# Refining a nanobody against replication factor A protein 3

The binder covers a surface made mostly of β-strands and the loops that join them, where hydrophobic leucine and isoleucine side chains lie among lysines, acidic residues and amides. This surface belongs to replication factor A protein 3 from Zoopagomycota fungi, and the sequence used may be just one domain of it. The binder is a 126-residue nanobody. All structures and binding effects described here are computed estimates that remain untested by experiment.

Target sequence: MEKPTPRVNSGMLPQYTNTSVRLVGKVLQVQGTKAILEASDHGKVNIDLMPENNFGTQYVEVIGLVQDGRSIQEYSSCNLGDNFDLGNYNKLVELSQKYQGLFQ

Starting nanobody: QVQLVESGGGLVQAGGSLRLSCAASGNISNIVSIGWYRQTPGSQRELVATIFFEGNRIAGNTNYVDSVKGRFTISGDNAKNTVYLQMSSLKPEDTAVYYCNLDYDNSDSSAFDEYWGQGTQVTVSS

Modelled complex:
Amino acid sequence: MEKPTPRVNSGMLPQYTNTSVRLVGKVLQVQGTKAILEASDHGKVNIDLMPENNFGTQYVEVIGLVQDGRSIQEYSSCNLGDNFDLGNYNKLVELSQKYQGLFQ
Amino acid sequence: QVQLVESGGGLVQAGGSLRLSCAASGNISNIVSIGWYRQTPGSQRELVATIFFEGNRIAGNTNYVDSVKGRFTISGDNAKNTVYLQMSSLKPEDTAVYYCNLDYDNSDSSAFDEYWGQGTQVTVSS
């Protein structure tokens, strides 16, 4: 098993440019081939959607490549339902960065 | 190529109301959303509310952060390309600089272009 994909929020994206990341967010808008999510730190993240994207709930997890510090090119996603606690998730994200050897 | 003009901040007592305005001008043909962030010293900007466009019109979905739901209402005037944030039942914790924010769909990019106002201070006294 290779190292796990890092969990990130919107403020962390610039440091992960050209790296695959895992981000959970609330789907705010889907428009054409693009979407906007509210990340766990309440910033907006642009998603470059794959053609067969299947967002079906208000909260999703996206795995993809960070492009130029503001967007993620979607590789895969998974629906998390309509009741997800972004605030608690953000605490996990921040802890995972602080203690990278223990959580990632 | 897009300009944002915001207004309406000020000092108000707890329980009071304010209305913020954000007018968009310039090349407004591909606006995705207009919304509001707020920031206190020492913290990052926090999303407050967003209204989304459908086509070239303010008519889409809205989104609010939980702490303002039921107290703040975001709305728009398509004739003026202006978005309003009606703030009611204000609390001291709502004190912040409020920034208008706009996402613009640039077809040459995988990301939306982002535009910001200069901010307006809202102060809620207890």
């Amino acid at each position: 098993m290779e190292k796990p994909t890092p969990r990130v929020n919107s403020g962390m994206l610039p440091q992960y440019t050209n790296t695959s990341v895992r981000l959970v967010g609330k789907v705010l808008q889907v428009q054409g081939t693009k979407a906007i999510l509210e990340a766990s730190d309440h910033g907006k993240v642009n998603i470059d959607l794959m053609p067969e994207n299947n967002f079906g709930t208000q909260y999703v997890e996206v795995i993809g490549l960070v492009q130029d510090g503001r967007s993620i090119q979607e590789y895969s996603s998974c629906n998390l339902g309509d009741n997800f606690d972004l605030g608690n998730y953000n605490k996990l994200v921040e802890l995972s960065q602080k203690y990278q050897g223990l959580f990632q | 190529q897009v300009q944002l003009v915001e207004s309406g901040g000020g000092l108000v007592q707890a329980g009071g109301s304010l209305r913020l305005s954000c007018a968009a001008s310039g090349n407004i043909s591909n606006i995705v959303s207009i919304g509001w962030y707020r920031q206190t010293p020492g913290s990052q900007r926090e999303l407050v509310a967003t209204i989304f466009f459908e086509g070239n019109r303010i008519a889409g979905n809205t989104n609010y952060v939980d702490s303002v739901k039921g107290r703040f209402t975001i709305s728009g005037d398509n004739a003026k390309n202006t978005v309003y944030l009606q703030m009611s039942s204000l609390k001291p914790e709502d004190t912040a600089v409020y920034y208008c924010n706009l996402d613009y769909d640039n077809s040459d990019s995988s990301a939306f272009d982002e535009y910001w106002g200069q901010g307006t201070q809202v102060t809620v006294s207890s």

Residues are numbered sequentially along each chain, without an antibody numbering scheme. In the starting model, the nanobody's CDR3 loop lies across target Lys34, Ile36, Asn46 and Asp48 and forms salt bridges with Lys34, Lys44 and Arg70. CDR2 meets target Leu28 and Gln29, while the framework reaches Lys26, Glu38, Asp41 and Lys44. Each round mutates the baseline, meaning the best design so far, and is compared with it.

## 1. Phe112Ser

Judged against the baseline, Phe112Ser is predicted to weaken binding. The phenylalanine, in CDR3, rests against target Lys34, Ile36 and Asn46. With serine there, the model finds no reliable placement for the nanobody, so the new contacts are unknown. A small hydroxyl side chain probably cannot cover the isoleucine and the lysine's hydrocarbon stem as an aromatic ring does. Phe112 stays.

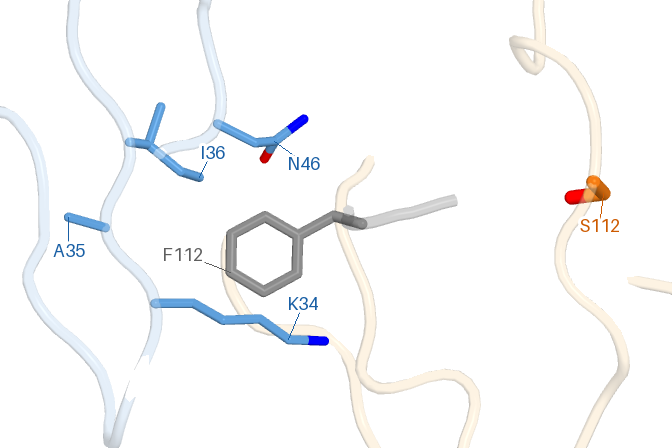
Phe112Ser laid onto the earlier design's pose beside target Lys34, Ala35, Ile36 and Asn46, with the old side chain gray, the new one orange and target residues blue. Dashes in these pictures mark polar contacts in a single prediction; some don't hold up in repeat predictions, and the text doesn't count them.

## 2. Phe52Asn

The Phe52Asn variant is classed as lowering predicted affinity. This CDR2 phenylalanine lies against target Leu28 and Gln29, and the asparagine variant cannot be docked with confidence. Although Gln29 has a polar tip, its stem and the neighboring leucine offer a nonpolar surface, which a short amide may suit poorly. The starting design remains the baseline.

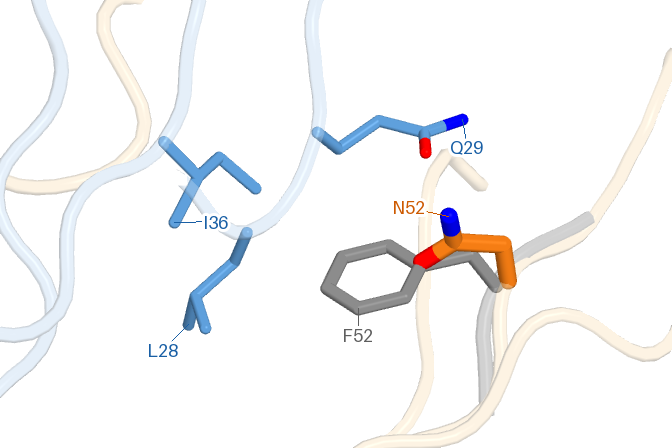
Phe52Asn laid onto the earlier design's pose, with target Leu28, Gln29 and Ile36.

## 3. Val32Trp

With Val32Trp in place, the nanobody is expected to bind less well. The valine, in CDR1, only grazes target Gln31 and Ile36. A larger side chain could in principle close such a gap, but the tryptophan variant has no dependable binding orientation. The indole may be too bulky for the space, though the model cannot show this directly. Val32 is retained.

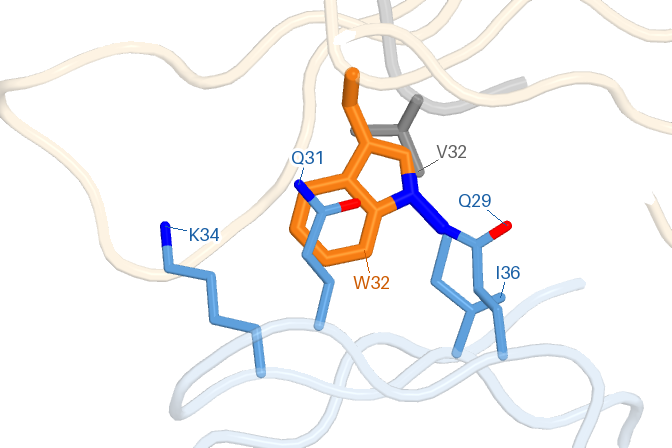
Val32Trp with target Gln29, Gln31, Lys34 and Ile36.

## 4. Ala111Val

Relative to the baseline, Ala111Val improves predicted binding. The CDR3 alanine touches target Asn46, and valine keeps that contact while extending to Asp48. Nearby, binder Asp103 now leans on target Ile36, binder Asp105 hydrogen-bonds to target Gln31, and binder Phe112 also reaches that glutamine.

The added methyl groups seem to fill spare room and seat the loop more closely. Even polar target residues have carbon atoms that a small hydrophobic side chain can rest on. Val111 joins the baseline.

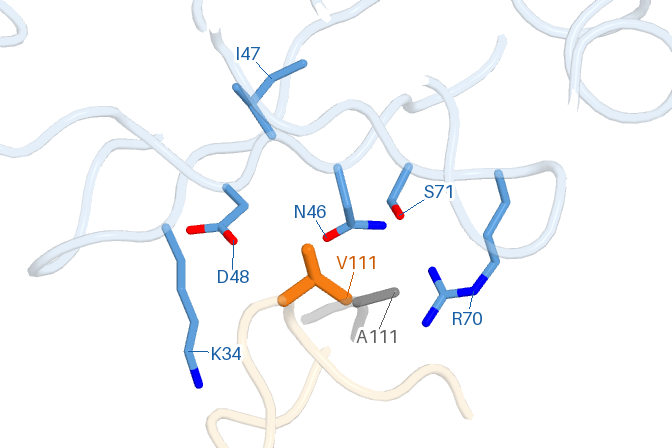
Ala111Val with target Lys34, Asn46, Ile47, Asp48, Arg70 and Ser71.

## 5. Phe52Leu

The models class Phe52Leu as affinity-enhancing. Where the CDR2 phenylalanine touches target Leu28 and Gln29, leucine touches only Gln29. Elsewhere, binder Gln44 gains a hydrogen bond to the backbone of target Asp41, and binder Glu114 gains a salt bridge with target Lys44. Binder Leu47 loses its contact with that lysine, and binder Phe112 loses a backbone hydrogen bond to target Asn46.

Taken with the asparagine result, this suggests that position 52 needs a nonpolar side chain, and that a compact, branched one lets the wider interface settle better than a ring does. Leu52 is carried forward.

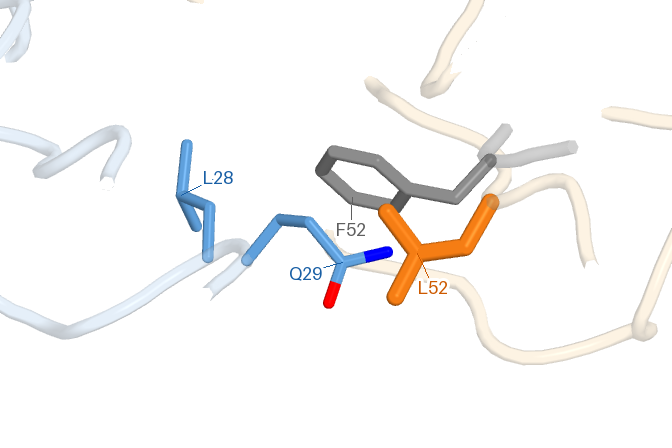
Phe52Leu with target Leu28 and Gln29.

## 6. Ile34Met

Carrying Ile34Met, the nanobody is predicted to bind better. Neither side chain at this CDR1 position makes lasting contact with the target. Binder Glu46 comes to rest against target His42, while binder Val32 slips away from target Gln29. These changes do not clearly explain the gain. The flexible methionine may alter packing within the nanobody and so shift its binding face. Met34 enters the baseline.

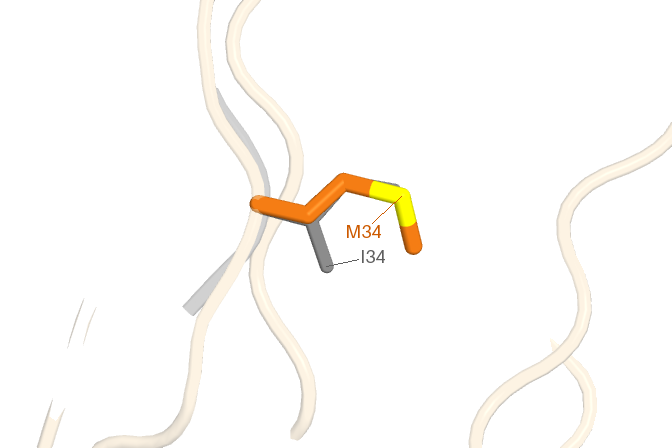
Ile34Met, with no target residue close enough to be drawn.

## 7. Ile28Thr

Measured against the baseline model, Ile28Thr sharply reduces predicted binding. This CDR1 position stays clear of the target with either residue, and the visible loss is a distant hydrogen bond from binder Gln44 to the backbone of target Asp41. That hardly accounts for so large an effect. Isoleucine may help anchor the loop through hydrophobic packing that the smaller, polar threonine cannot supply. Ile28 is kept.

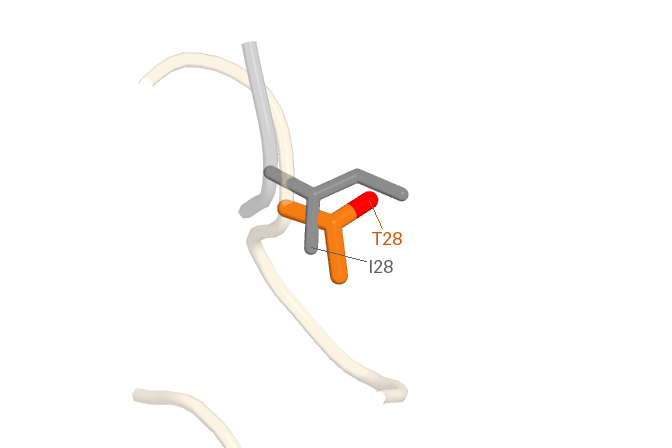
Ile28Thr, with no target residue near enough to appear.

## 8. Asn106Trp

The Asn106Trp variant is rated as strongly affinity-lowering in the predictions. Both residues at this CDR3 position make a backbone hydrogen bond to target Lys34, so the indole adds no contact of its own. Binder Val111 gains contact with target Ser71, and binder Phe112 regains its backbone hydrogen bond to target Asn46. In the framework, however, Gln44 loses its bond to the backbone of target Asp41, and Val65 parts from target His42.

A bulky aromatic group here may shift the nanobody at the expense of its framework contacts. The baseline is unchanged.

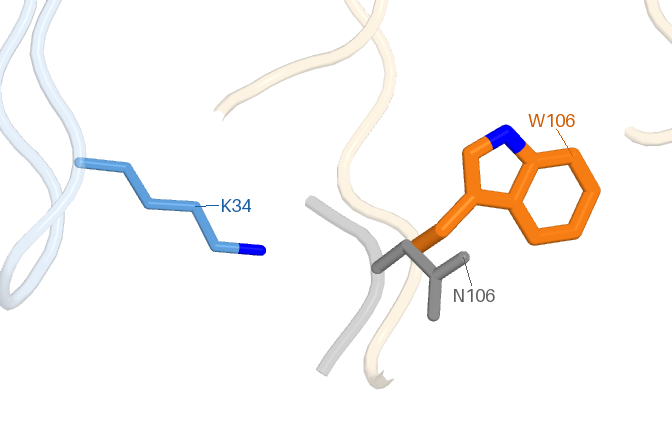
Asn106Trp with target Lys34.

## 9. Asn101Thr

With Asn101Thr, the nanobody is expected to bind much more weakly. The CDR3 asparagine hydrogen-bonds to target Lys44, whereas threonine merely brushes it. Binder Val32 recovers its contact with target Gln29, but binder Gln44 again loses its bond to the backbone of target Asp41.

Threonine is polar too, yet its hydroxyl sits closer to the main chain and probably cannot reach the lysine as the amide oxygen does. Asn101 stays.

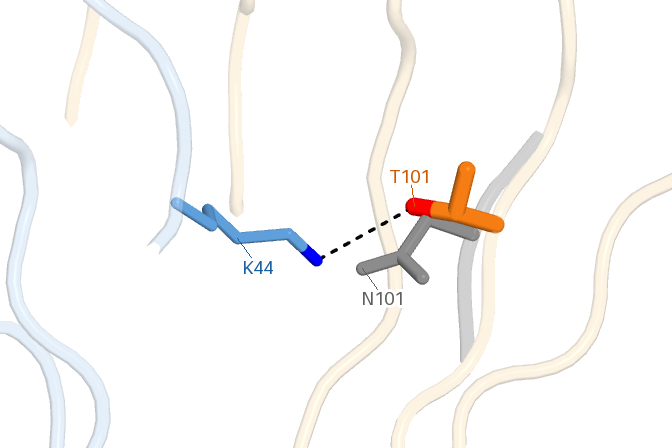
Asn101Thr with target Lys44.

## 10. Asn106Gln

Compared with the baseline, Asn106Gln leaves predicted binding about the same. The backbone hydrogen bond from this CDR3 position to target Lys34 persists, and nothing else changes notably. Such a bond does not call for a particular side chain, which may be why a slightly longer amide is tolerated, even though tryptophan is not. With no clear gain, the baseline keeps Asn106.

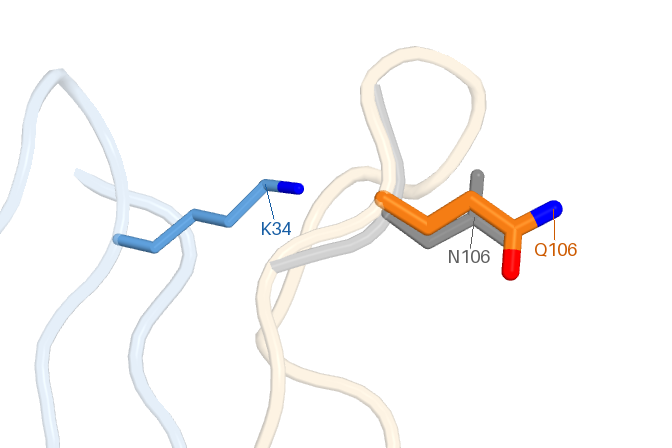
Asn106Gln with target Lys34.

## 11. Gly55Thr/Arg57Pro/Ser110Thr

The Gly55Thr/Arg57Pro/Ser110Thr variant is classed as greatly enhancing predicted affinity. Positions 55 and 57, in CDR2, have no persistent target contact before or after. In CDR3, Thr110 lies against target Asp48 just as serine does.

The interface changes around them. Binder Val32 returns to target Gln29, and binder Glu54 forms a backbone hydrogen bond with the same glutamine. Binder Gln44 trades its bond to the backbone of target Asp41 for one to the backbone of target Gly11, while binder Asn63 loses its hydrogen bond to target Glu38.

Replacing glycine and introducing proline both restrict a backbone, so CDR2 may now be held in a shape that suits the target. Threonine at 110 also adds a methyl group at the interface. Because the mutations arrive together, none can be credited individually. All three pass into the baseline.

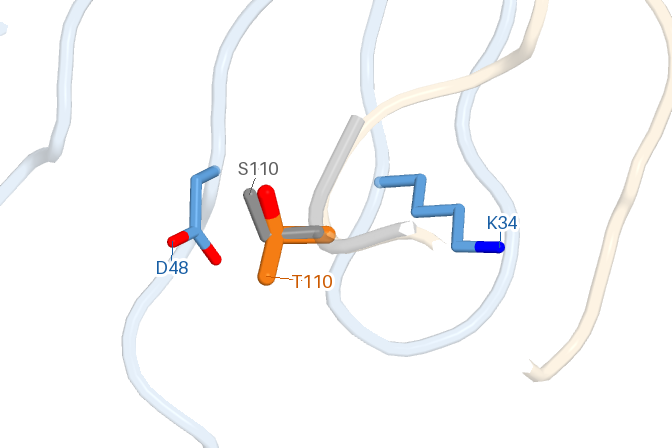
Ser110Thr, one of this round's mutations, with target Lys34 and Asp48.

## 12. Val111Ala

With the reversion Val111Ala, the nanobody is predicted to bind far less well. In the current baseline, this CDR3 valine nestles against target Asn46, Ile47 and Asp48. Alanine gives these up and only skims Lys34. Binder Asp105 gains a hydrogen bond to target Gln31, but binder Val32 leaves target Gln29 and binder Ile58 leaves target Val30.

The result agrees with round 4 in a different sequence background. Valine's branched bulk appears to support both the local fit and the seating of the other loops, and it is retained.

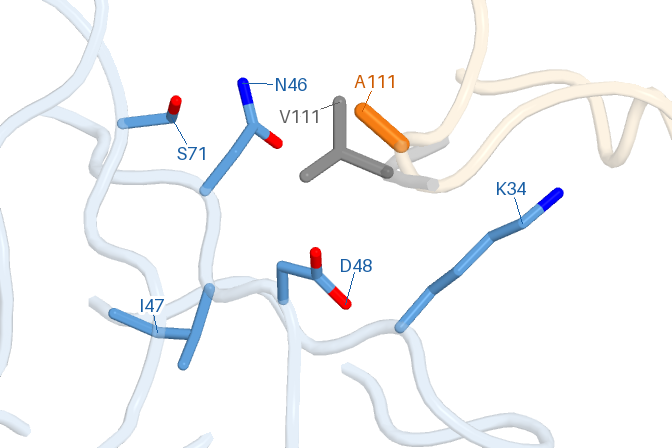
Val111Ala with target Lys34, Asn46, Ile47, Asp48 and Ser71.

## 13. Thr110Ile

Set against the baseline, Thr110Ile diminishes predicted binding. Both side chains at this CDR3 position touch target Asp48. Binder Asp105 gains a hydrogen bond to target Gln31, and binder Val32 loses contact with target Gln29.

Isoleucine keeps threonine's branching but replaces its hydroxyl with an ethyl group. The contacts give no firm explanation, although a small polar side chain is plausibly the better neighbor for this carboxylate. Thr110 stays.

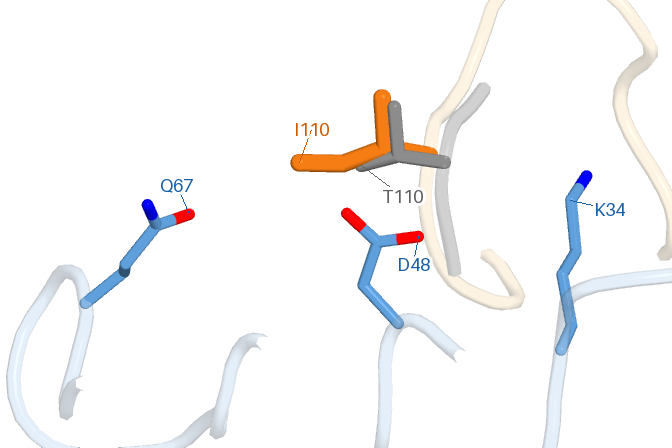
Thr110Ile with target Lys34, Asp48 and Gln67.

## 14. Asp103Asn

The models mark Asp103Asn as severely affinity-lowering. The CDR3 aspartate rests on target Ile36 and forms a salt bridge with target Lys44. With asparagine, the predicted complex becomes too uncertain for its contacts to be read. Since the two side chains are nearly the same size and shape, the missing negative charge is the likely cause. Asp103 is kept.

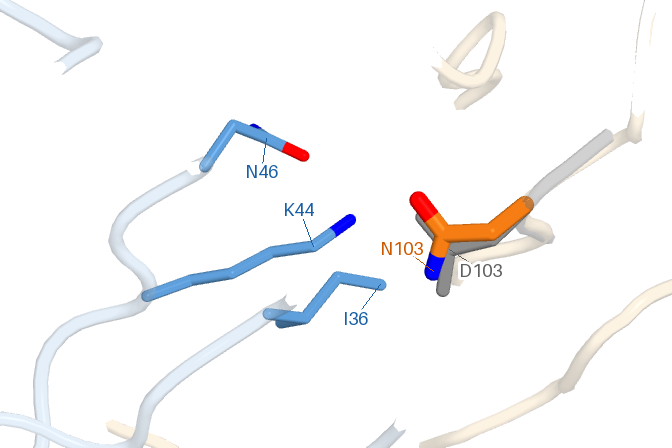
Asp103Asn laid onto the earlier design's pose, with target Ile36, Lys44 and Asn46.

## 15. Ala59Glu

Once Ala59Glu is introduced, the nanobody is expected to bind much less well. The CDR2 alanine tucks against target Val27 and Leu28, while glutamate holds no stable contact with the target. Binder Val32 and Glu54 both lose their backbone hydrogen bonds to target Gln29. Binder Gln44 loses a hydrogen bond to target Ser10 and comes to lie against Gly11.

A longer, charged side chain probably cannot be buried against this hydrophobic patch, and its exclusion seems to disturb the surrounding loops. Ala59 remains.

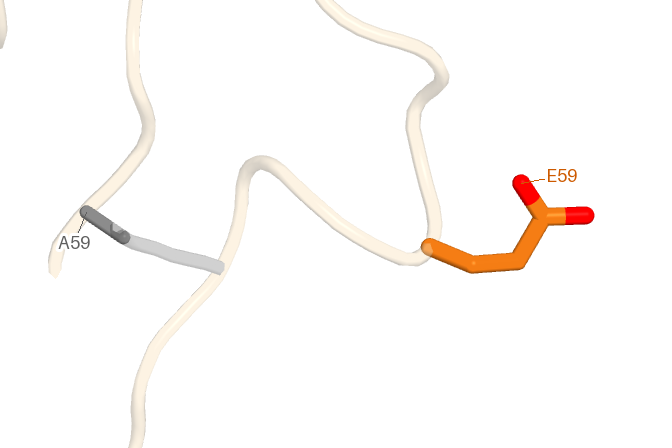
Ala59Glu with the old binder laid onto the new pose, where no target residue is close enough to be drawn.

## 16. Leu52Met

Judged against the baseline, Leu52Met lowers predicted binding. The CDR2 leucine touches target Gln29, and methionine reaches Leu28 as well, while binder Asn56 gains contact with Gln29. However, binder Val32 loses its backbone hydrogen bond to that glutamine, binder Glu54 parts from target Gln31, and binder Gln44 loses its hydrogen bond to target Ser10.

Methionine and phenylalanine both reach Leu28, and each fares worse than leucine. Extra reach at this position may therefore come at the cost of neighboring interactions. Leu52 is retained.

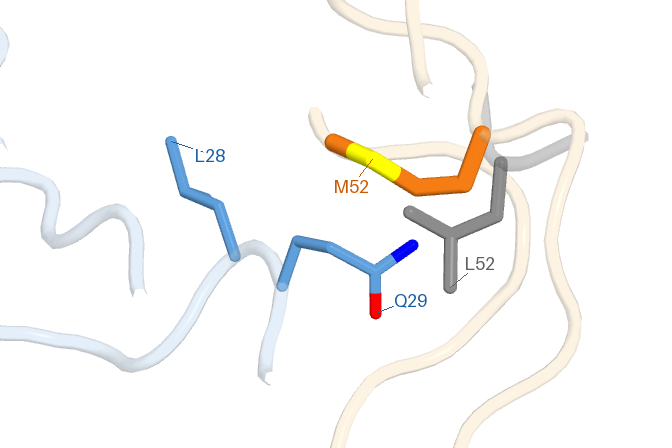
Leu52Met with target Leu28 and Gln29.

## The resulting design

The best design is the baseline established in round 11, which carries Ile34Met/Phe52Leu/Gly55Thr/Arg57Pro/Ser110Thr/Ala111Val. It is predicted to bind far better than the starting nanobody, and its interface is modeled with confidence.

Final nanobody: QVQLVESGGGLVQAGGSLRLSCAASGNISNIVSMGWYRQTPGSQRELVATILFETNPIAGNTNYVDSVKGRFTISGDNAKNTVYLQMSSLKPEDTAVYYCNLDYDNSDSTVFDEYWGQGTQVTVSS

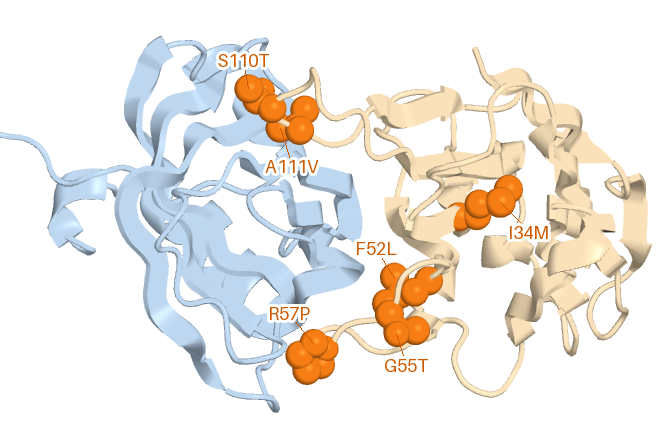
The whole final complex, with the target pale blue, the binder pale orange and the side chains that differ from the start shown as orange spheres.

## What this target wants from a binder

The predictions favor precise polar partners for target Lys44, with a negative charge at binder position 103 and an amide at 101. In the final model, binder Glu114 also pairs with target Lys44 and Arg70, and binder Asp105 with target Lys34, though neither acid is tested by mutation.

Beside these charges, the models favor nonpolar side chains of the appropriate size. In CDR3, Phe112 covers the area around target Ile36, and Val111 fits against target Asn46, Ile47 and Asp48. In CDR2, compact Leu52 meets target Gln29, and small Ala59 fits against target Val27 and Leu28. Binder position 110 appears to prefer a small polar residue next to target Asp48, while position 106 accepts either asparagine or glutamine.

Residues that do not touch the target also count, perhaps by shaping the loops. The predictions favor binder Ile28 and Met34, along with Thr55 and Pro57 as tested together with Thr110. They argue against tryptophan at binder positions 32 and 106, charge at 59, loss of charge at 103, small polar replacements at 52 and 112, and extra reach at 52 that costs the neighboring loops their hold on the target.